# Shaping a minibinder against an FMN reductase-like protein

The target is an NADPH-dependent FMN reductase-like domain-containing protein from Corynebacterium.

Target sequence: MNIGVFIGSIRAGRAGEAIGHWVHEHASHRNDGHNYEIIDLQDHDLPFLAADTVPAMANGEYGDPKTQQWAKVIAQYDGFVFVTPEYNGTVPGPMKNAFDQLGQEWQGKPIGFVGYGYSQAGKGATDTWRTVVSGMLAMQLADEGVNIDLNTAYPEDANGEFRASDADKAGLDKLLDQVTSTAQN

Starting minibinder sequence: PDYSGLTDGERAAKIAQIRAAIRAIQKEIERLRQELGSGDAKRSPAEIRAEIEAAGVRDRGLKDTLFKVMQ

Structure prediction before any mutation:
Amino acid sequence: MNIGVFIGSIRAGRAGEAIGHWVHEHASHRNDGHNYEIIDLQDHDLPFLAADTVPAMANGEYGDPKTQQWAKVIAQYDGFVFVTPEYNGTVPGPMKNAFDQLGQEWQGKPIGFVGYGYSQAGKGATDTWRTVVSGMLAMQLADEGVNIDLNTAYPEDANGEFRASDADKAGLDKLLDQVTSTAQN
Amino acid sequence: PDYSGLTDGERAAKIAQIRAAIRAIQKEIERLRQELGSGDAKRSPAEIRAEIEAAGVRDRGLKDTLFKVMQ
Repeated sequence: MNIGVFIGSIRAGRAGEAIGHWVHEHASHRNDGHNYEIIDLQDHDLPFLAADTVPAMANGEYGDPKTQQWAKVIAQYDGFVFVTPEYNGTVPGPMKNAFDQLGQEWQGKPIGFVGYGYSQAGKGATDTWRTVVSGMLAMQLADEGVNIDLNTAYPEDANGEFRASDADKAGLDKLLDQVTSTAQN
Repeated sequence: PDYSGLTDGERAAKIAQIRAAIRAIQKEIERLRQELGSGDAKRSPAEIRAEIEAAGVRDRGLKDTLFKVMQ
């Protein structure tokens, strides 16, 4: 099955780039027969959602060419790992907008979260995302997740580079087991 | 190949090269996924899927090498 690792930040110097690529490297090392690909929000120029039909009612026809292209990319994936910062205690606006553009392309698919941040390791964002995806879209939420404390993610012996802890690696394996077990069905 | 004979410097350089190649392949796959979804693709979906599959094989091979070098 195809799993999209969605890098949800677009800020210059974003921690999500290193963390998203770590997720992709670690997942791929499992050699579990699944395909893992990066979906980098920076590479998609999406409008603000301004359609006259809410995405859940659009039946895959969104009208806007950029939204329609986004829909056809997301439709190629069977499940997701969202790599999400926490901005102002919750989900980042650009990532939420990208999610809000679509309806059926998300619906019922397995999803797990890797959150990160300084104050609470991205927990405000991942708690909000869990509520968002479990509603009308009924995505199959992985109970396991990863929350990375940016205060400890750059140890001095790593020369300013991101390094996942053993706990982060173990949490990611549990998250991926749940995401891929559902998708195999 | 056997990577047990690398110096620390050679190992770090090899890791960096492999990671850069993986990132480039992931950007290629993302572009191909966008092309596959396009109504205006100049190539058949089967040709695009074949290129995605070929890039995926190269990507998996590099990741296997990466983890061996990191041992």

All structures and binding outcomes here are predicted, and none has been measured.

## The C-terminal end of helix 1

The first mutant, p.Leu36Thr, changes a leucine in the binder's helix 1 that only grazes the target's Gln76. It is predicted to be a weaker binder than the start, which remains the parent sequence. The complex cannot be modelled with confidence. So marginal a contact hardly explains the loss, though β-branched threonine may suit the helix less well.

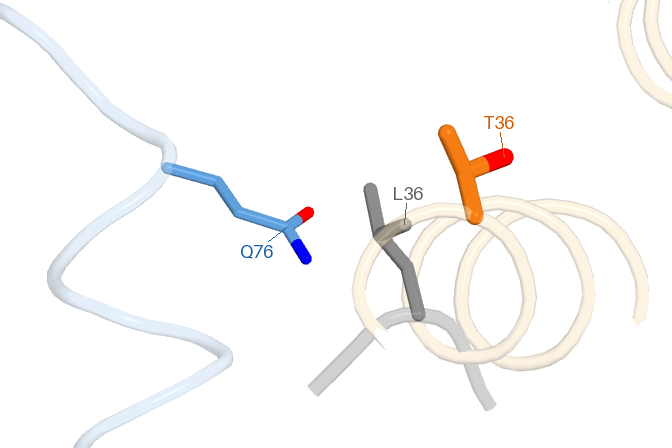
The p.Leu36Thr site beside the target's Gln76, with the old side chain in gray, the new one in orange and the target in blue. These views use one predicted model apiece and draw its polar contacts as dashes; some don't hold up in repeat predictions, and the text doesn't count them.

In p.Gln34Met, the original glutamine lies against the target's His44 and Val73, and its backbone hydrogen-bonds to Gln69. Predicted binding is greatly improved, and this mutant becomes the parent sequence. Methionine keeps those contacts and also packs against Gln69, while the binder's Arg33 settles against the target's Glu37 and Tyr77. The flexible, unbranched side chain probably fits this niche more snugly.

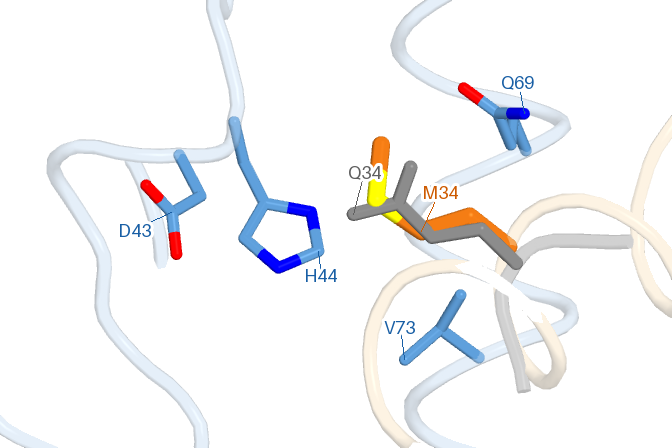
The p.Gln34Met site among the target's Asp43, His44, Gln69 and Val73.

## Facing the target's helices

The mutant p.Arg19Glu/p.Arg23Val replaces two helix 1 arginines: Arg19 forms a salt bridge with the target's Glu25, and Arg23 rests on its His21. It is expected to bind far less avidly than the parent sequence and is set aside. No reliable binding mode emerges. Glutamate could repel Glu25 and valine may fall short of His21, but their effects cannot be separated.

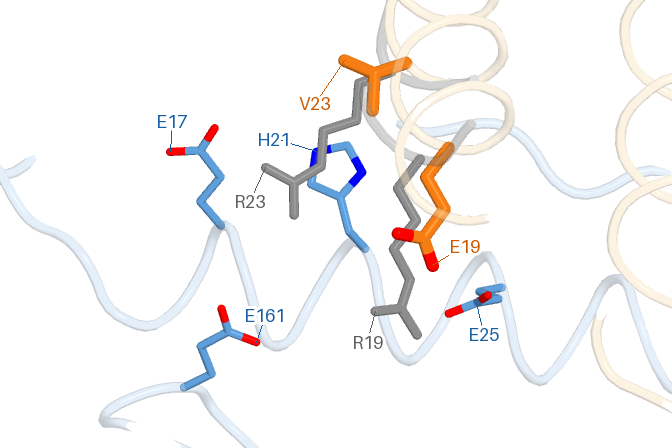
The p.Arg19Glu/p.Arg23Val sites with the target's Glu17, His21, Glu25 and Glu161.

With p.Met34Ile/p.Gly37Ala we return to the methionine lying against the target's His44, Gln69 and Val73, and to a glycine one turn on that skims Gln69, Lys72 and Gln76. As modelled, the mutant is neither stronger nor weaker, so the parent sequence stays. Ile34 holds His44 and Gln69 but gives up Val73 and the backbone hydrogen bond, while Ala37 packs against Gln69, Lys72 and Val73. Gains and losses may cancel.

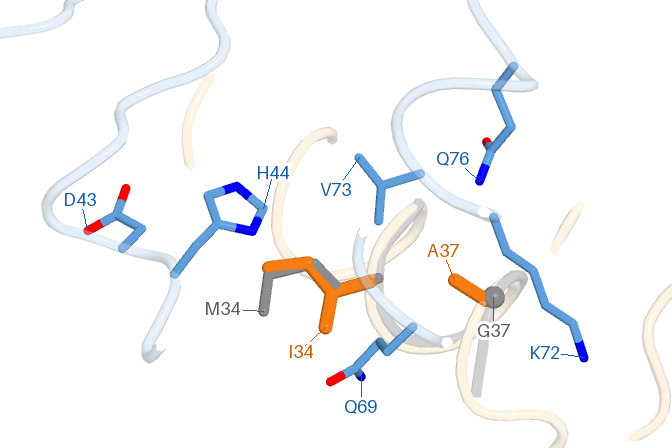
The p.Met34Ile/p.Gly37Ala sites facing the target's His44, Gln69, Lys72, Val73 and Gln76.

On the binder's helix 2, p.Leu66Tyr/p.Met70His alters a leucine that leans on the target's Glu25 and a methionine that just reaches it. Computed binding is sharply reduced, and neither mutation is kept. The binder's placement becomes uncertain. Two rigid rings may be hard to accommodate where aliphatic chains sat, although either alone could be responsible.

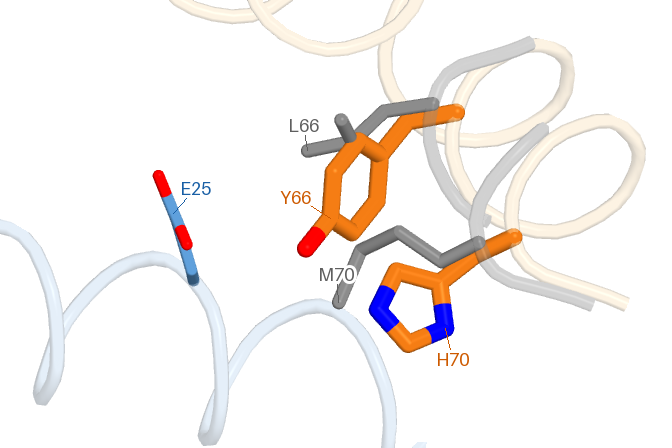
The p.Leu66Tyr/p.Met70His sites around the target's Glu25.

Back on helix 1, p.Ile22Phe enlarges a residue in glancing contact with the target's His24. This mutant is predicted to bind much less avidly and is dropped. The phenylalanine brushes the target's Glu25 instead. Elsewhere, the binder's Leu36 gains packing against Gln76, but its Lys63 loses a hydrogen bond to His24 and its Arg33 no longer packs against Glu37 and Tyr77. Such scattered changes suggest that the ring shifts how the helices sit.

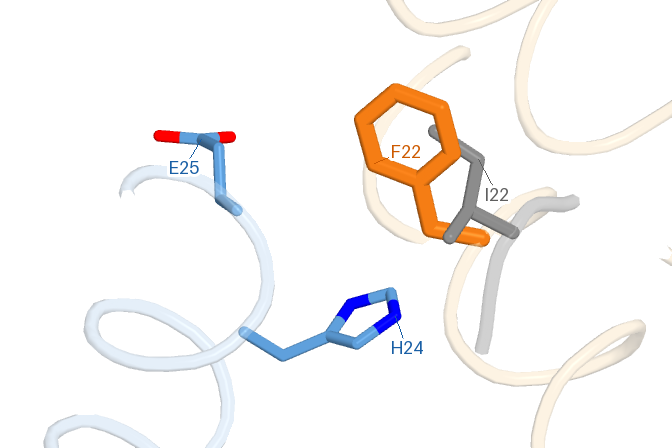
The p.Ile22Phe site near the target's His24 and Glu25.

## The acidic patch and its flanks

The pair p.Ile29Gln/p.Gly37Ala changes a helix 1 isoleucine lying against Glu37 on a target strand, along with the glycine that skims the target's Gln69, Lys72 and Gln76. It is modelled as much the weaker binder and is not retained. There is no dependable complex to inspect. Ala37 was tolerated alongside Ile34, so suspicion falls on the loss of nonpolar bulk at position 29, though that mutation is not tested alone.

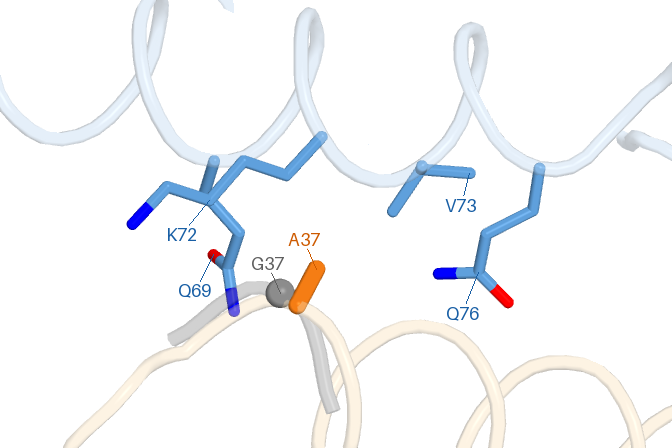
The p.Gly37Ala site with the target's Gln69, Lys72, Val73 and Gln76.

In p.Glu30Arg/p.Arg33Met, both helix 1 residues start out in polar networks. Glu30 hydrogen-bonds to the target's His44 and the backbone of Asp40, while lying against the like-charged Asp43. Arg33 forms a salt bridge with the target's Glu37, hydrogen-bonds to Gln76, and packs against both and Tyr77. Predicted binding falls steeply, and the parent sequence stands. The mutant finds no convincing position on the target. Whatever attraction Arg30 might have for Asp43 apparently cannot make up for disturbing these networks.

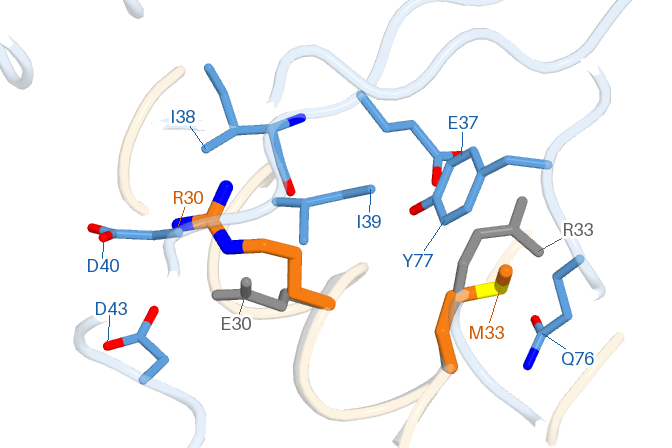
The p.Glu30Arg/p.Arg33Met mutant laid onto the parent's pose, with the target's Glu37, Asp40, Asp43, Gln76 and Tyr77.

The mutant p.Arg23Ser/p.Phe67Tyr spans the binder's two contact helices, where Arg23 rests on the target's His21 and Phe67 on its Glu25, Ser28 and His29. It is expected to bind far less avidly and is left behind. Serine scarcely reaches His21, tyrosine keeps only His29, and the binder's Arg33 loses its packing against Glu37 and Tyr77. Thinner contact along the target helix is a plausible cause, and either mutation could contribute.

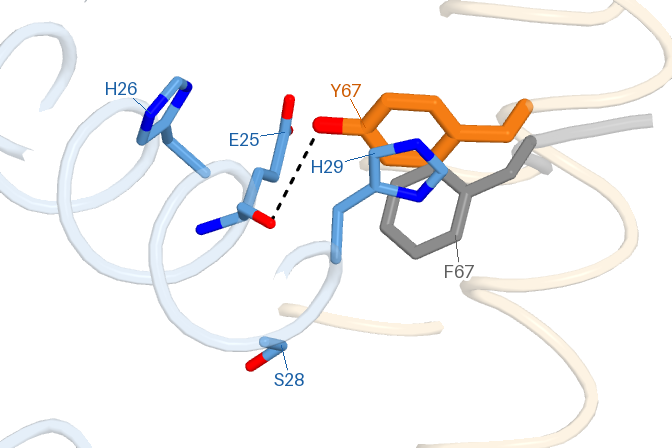
The p.Phe67Tyr site beside the target's Glu25, His26, Ser28 and His29.

With p.Lys27Tyr, helix 1 exchanges a lysine that forms salt bridges with the target's Asp40 and Asp43, packs against the latter and sits near the like-charged Arg14. The mutant is computed to be a far weaker binder and is not kept. Tyrosine still touches Asp43, but the salt bridges are gone, as is the packing of the binder's Arg33 against Glu37 and Tyr77. A positive charge facing these aspartates seems well worth any repulsion from Arg14.

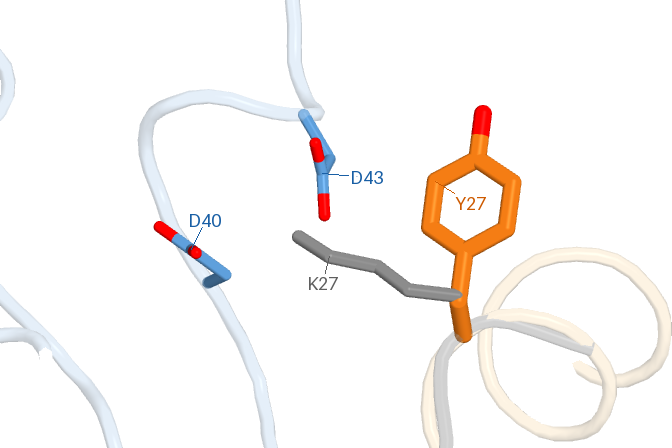
The p.Lys27Tyr site opposite the target's Asp40 and Asp43.

## The His44 niche and the neighbouring strand

The mutation p.Met34Tyr puts an aromatic ring where the binder's methionine meets the target's His44, Gln69 and Val73. Modelled binding is greatly reduced, so methionine stays. Tyrosine preserves the Gln69 and Val73 contacts but loses His44, while the backbone of the binder's Gly37 gains a hydrogen bond to Lys72. The ring is probably too bulky or rigid to settle against the histidine.

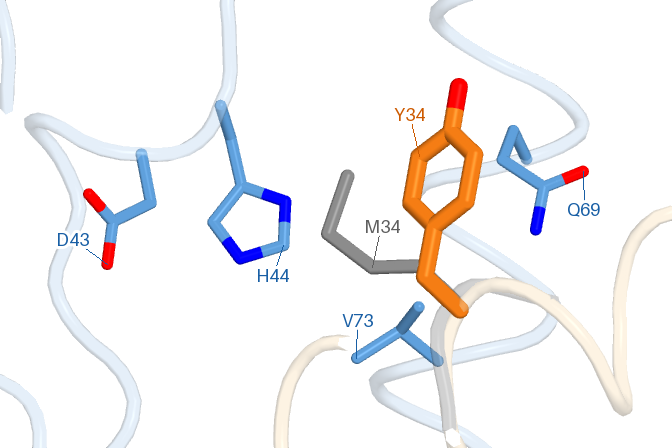
The p.Met34Tyr site among the target's Asp43, His44, Gln69 and Val73.

In p.Gln26Met, the helix 1 glutamine packs against the target's His24 and Ile38 and hydrogen-bonds to the Ile38 backbone. The mutant is predicted to bind about as well as the parent sequence, which is retained. Methionine keeps the packing and extends it to the target's Glu37, perhaps compensating for the lost hydrogen bond.

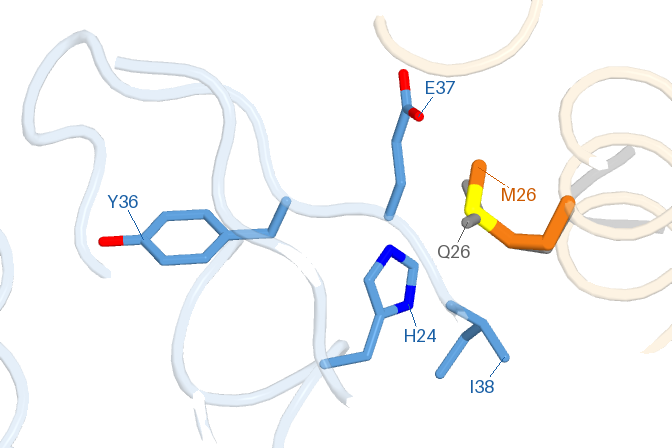
The p.Gln26Met site with the target's His24, Tyr36, Glu37 and Ile38.

The mutant p.Arg33Pro replaces the binder arginine that pairs with the target's Glu37, lies against Tyr77 and hydrogen-bonds to Gln76 through side chain and backbone. It is modelled as a much weaker binder and is discarded. No trustworthy arrangement of the partners results. Proline cannot supply arginine's charge or reach and, lacking an amide hydrogen, probably distorts helix 1 too.

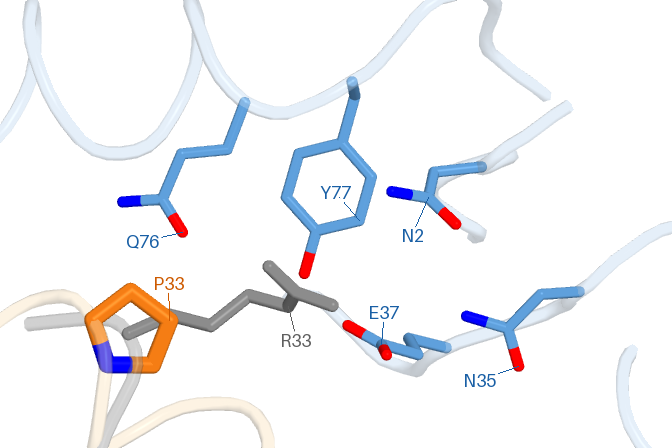
The p.Arg33Pro mutant laid onto the parent's pose, near the target's Glu37, Gln76 and Tyr77.

The pair p.Ile29Tyr/p.Met34Asp changes the isoleucine on the target's Glu37 and the methionine against its His44, Gln69 and Val73. Expected binding drops heavily, and the parent sequence is unchanged. The complex is too uncertain for its contacts to be read. Tyrosine may crowd the strand, and aspartate may be too short for the niche as well as a poor helix former, but neither effect is isolated.

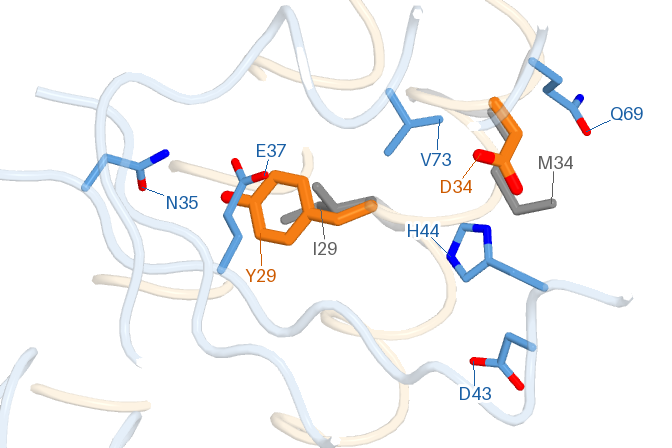
The p.Ile29Tyr/p.Met34Asp mutant laid onto the parent's pose, with the target's Glu37, His44, Gln69 and Val73.

## Around the target's histidines

Taken alone, p.Arg23Ser shortens the helix 1 side chain that rests on the target's His21. The mutant is predicted to bind far less avidly, so arginine stays. Serine makes only a faint contact with the ring, which suggests that reach matters here. This mutation could account for the earlier loss with p.Arg23Ser/p.Phe67Tyr, leaving the tyrosine's own effect unknown.

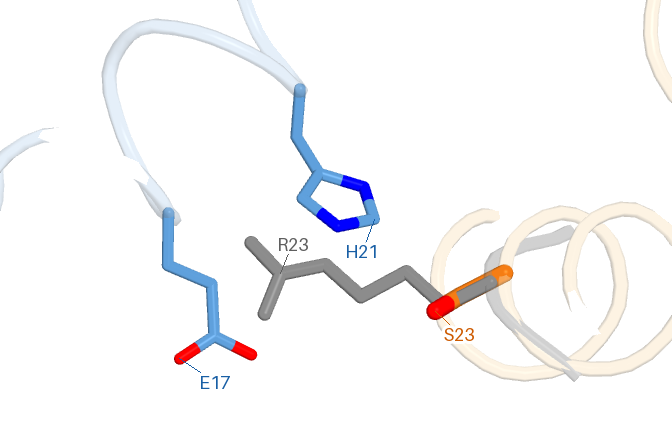
The p.Arg23Ser site beside the target's Glu17 and His21.

The mutation p.Arg23Glu reverses the charge of that same partner of the target's His21. By prediction it is much the weaker binder, and it is not carried forward. The binder has no well-defined placement. Glutamate may be repelled by the target's nearby Glu17, but since neutral serine also fares badly, losing arginine's long, flat-ended side chain is the simpler shared explanation.

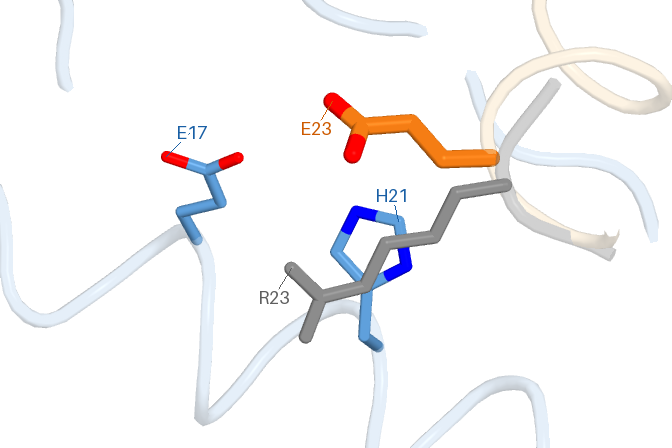
The p.Arg23Glu site beside the target's Glu17 and His21.

In p.Met34Glu/p.Lys63Ile, the methionine against the target's His44, Gln69 and Val73 changes together with a helix 2 lysine that hydrogen-bonds to the target's His24 and Ser28 and packs against the serine. Predicted binding is improved, and this mutant becomes the parent sequence. Glu34 gives up packing against Gln69 but keeps the backbone hydrogen bond, still lies against His44 and Val73, and adds a hydrogen bond to His44. Ile63 rests on the target's His29.

Elsewhere, the binder's Asp59 now hydrogen-bonds to His24, its Arg19 packs against Glu25 and its Leu36 against Gln76. Its Arg33 loses packing against Glu37 and Tyr77, and its Phe67 leaves Ser28. A carboxylate that reaches His44 and a nonpolar contact with His29 could each help, so the credit belongs to the pair.

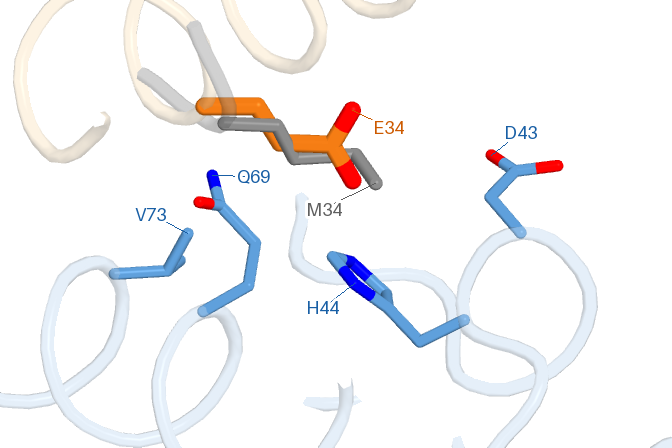
The p.Met34Glu site among the target's Asp43, His44, Gln69 and Val73.

## The interface as a whole

The best design of the series differs from the start by p.Gln34Glu/p.Lys63Ile. It is predicted to bind far better than the start, and its interface is modelled with confidence.

Final sequence: PDYSGLTDGERAAKIAQIRAAIRAIQKEIERLREELGSGDAKRSPAEIRAEIEAAGVRDRGLIDTLFKVMQ

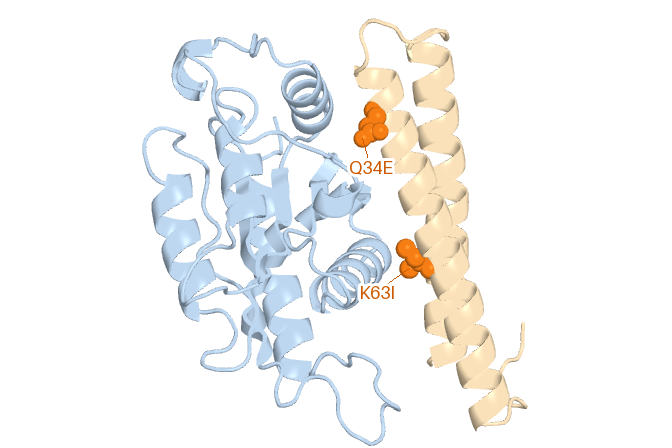
The whole final complex, with the target in pale blue, the binder in pale orange and the side chains of p.Gln34Glu/p.Lys63Ile as orange spheres.

The predictions favor a binder whose helix 1 offers long, basic side chains to a surface rich in carboxylates and histidines. The clearest cases are Arg23 on the target's His21 and Lys27 at its Asp40 and Asp43. Arg33 at the target's Glu37 and Gln76 also appears important, though its only single replacement is a helix-breaking proline. Support for keeping the binder's Arg19, Ile29 and Glu30, and the nonpolar Leu66 and Phe67 on helix 2, comes from paired mutations and is less certain.

Binder position 34 does best with a fairly long, flexible side chain that meets the target's His44 and Val73: methionine, or glutamate when accompanied by Ile63. Position 26 accepts either glutamine or methionine. The predictions argue against aromatic rings at binder positions 22, 27 and 34, a short or acidic residue at 23, and poor helix formers such as proline at 33 or threonine at 36.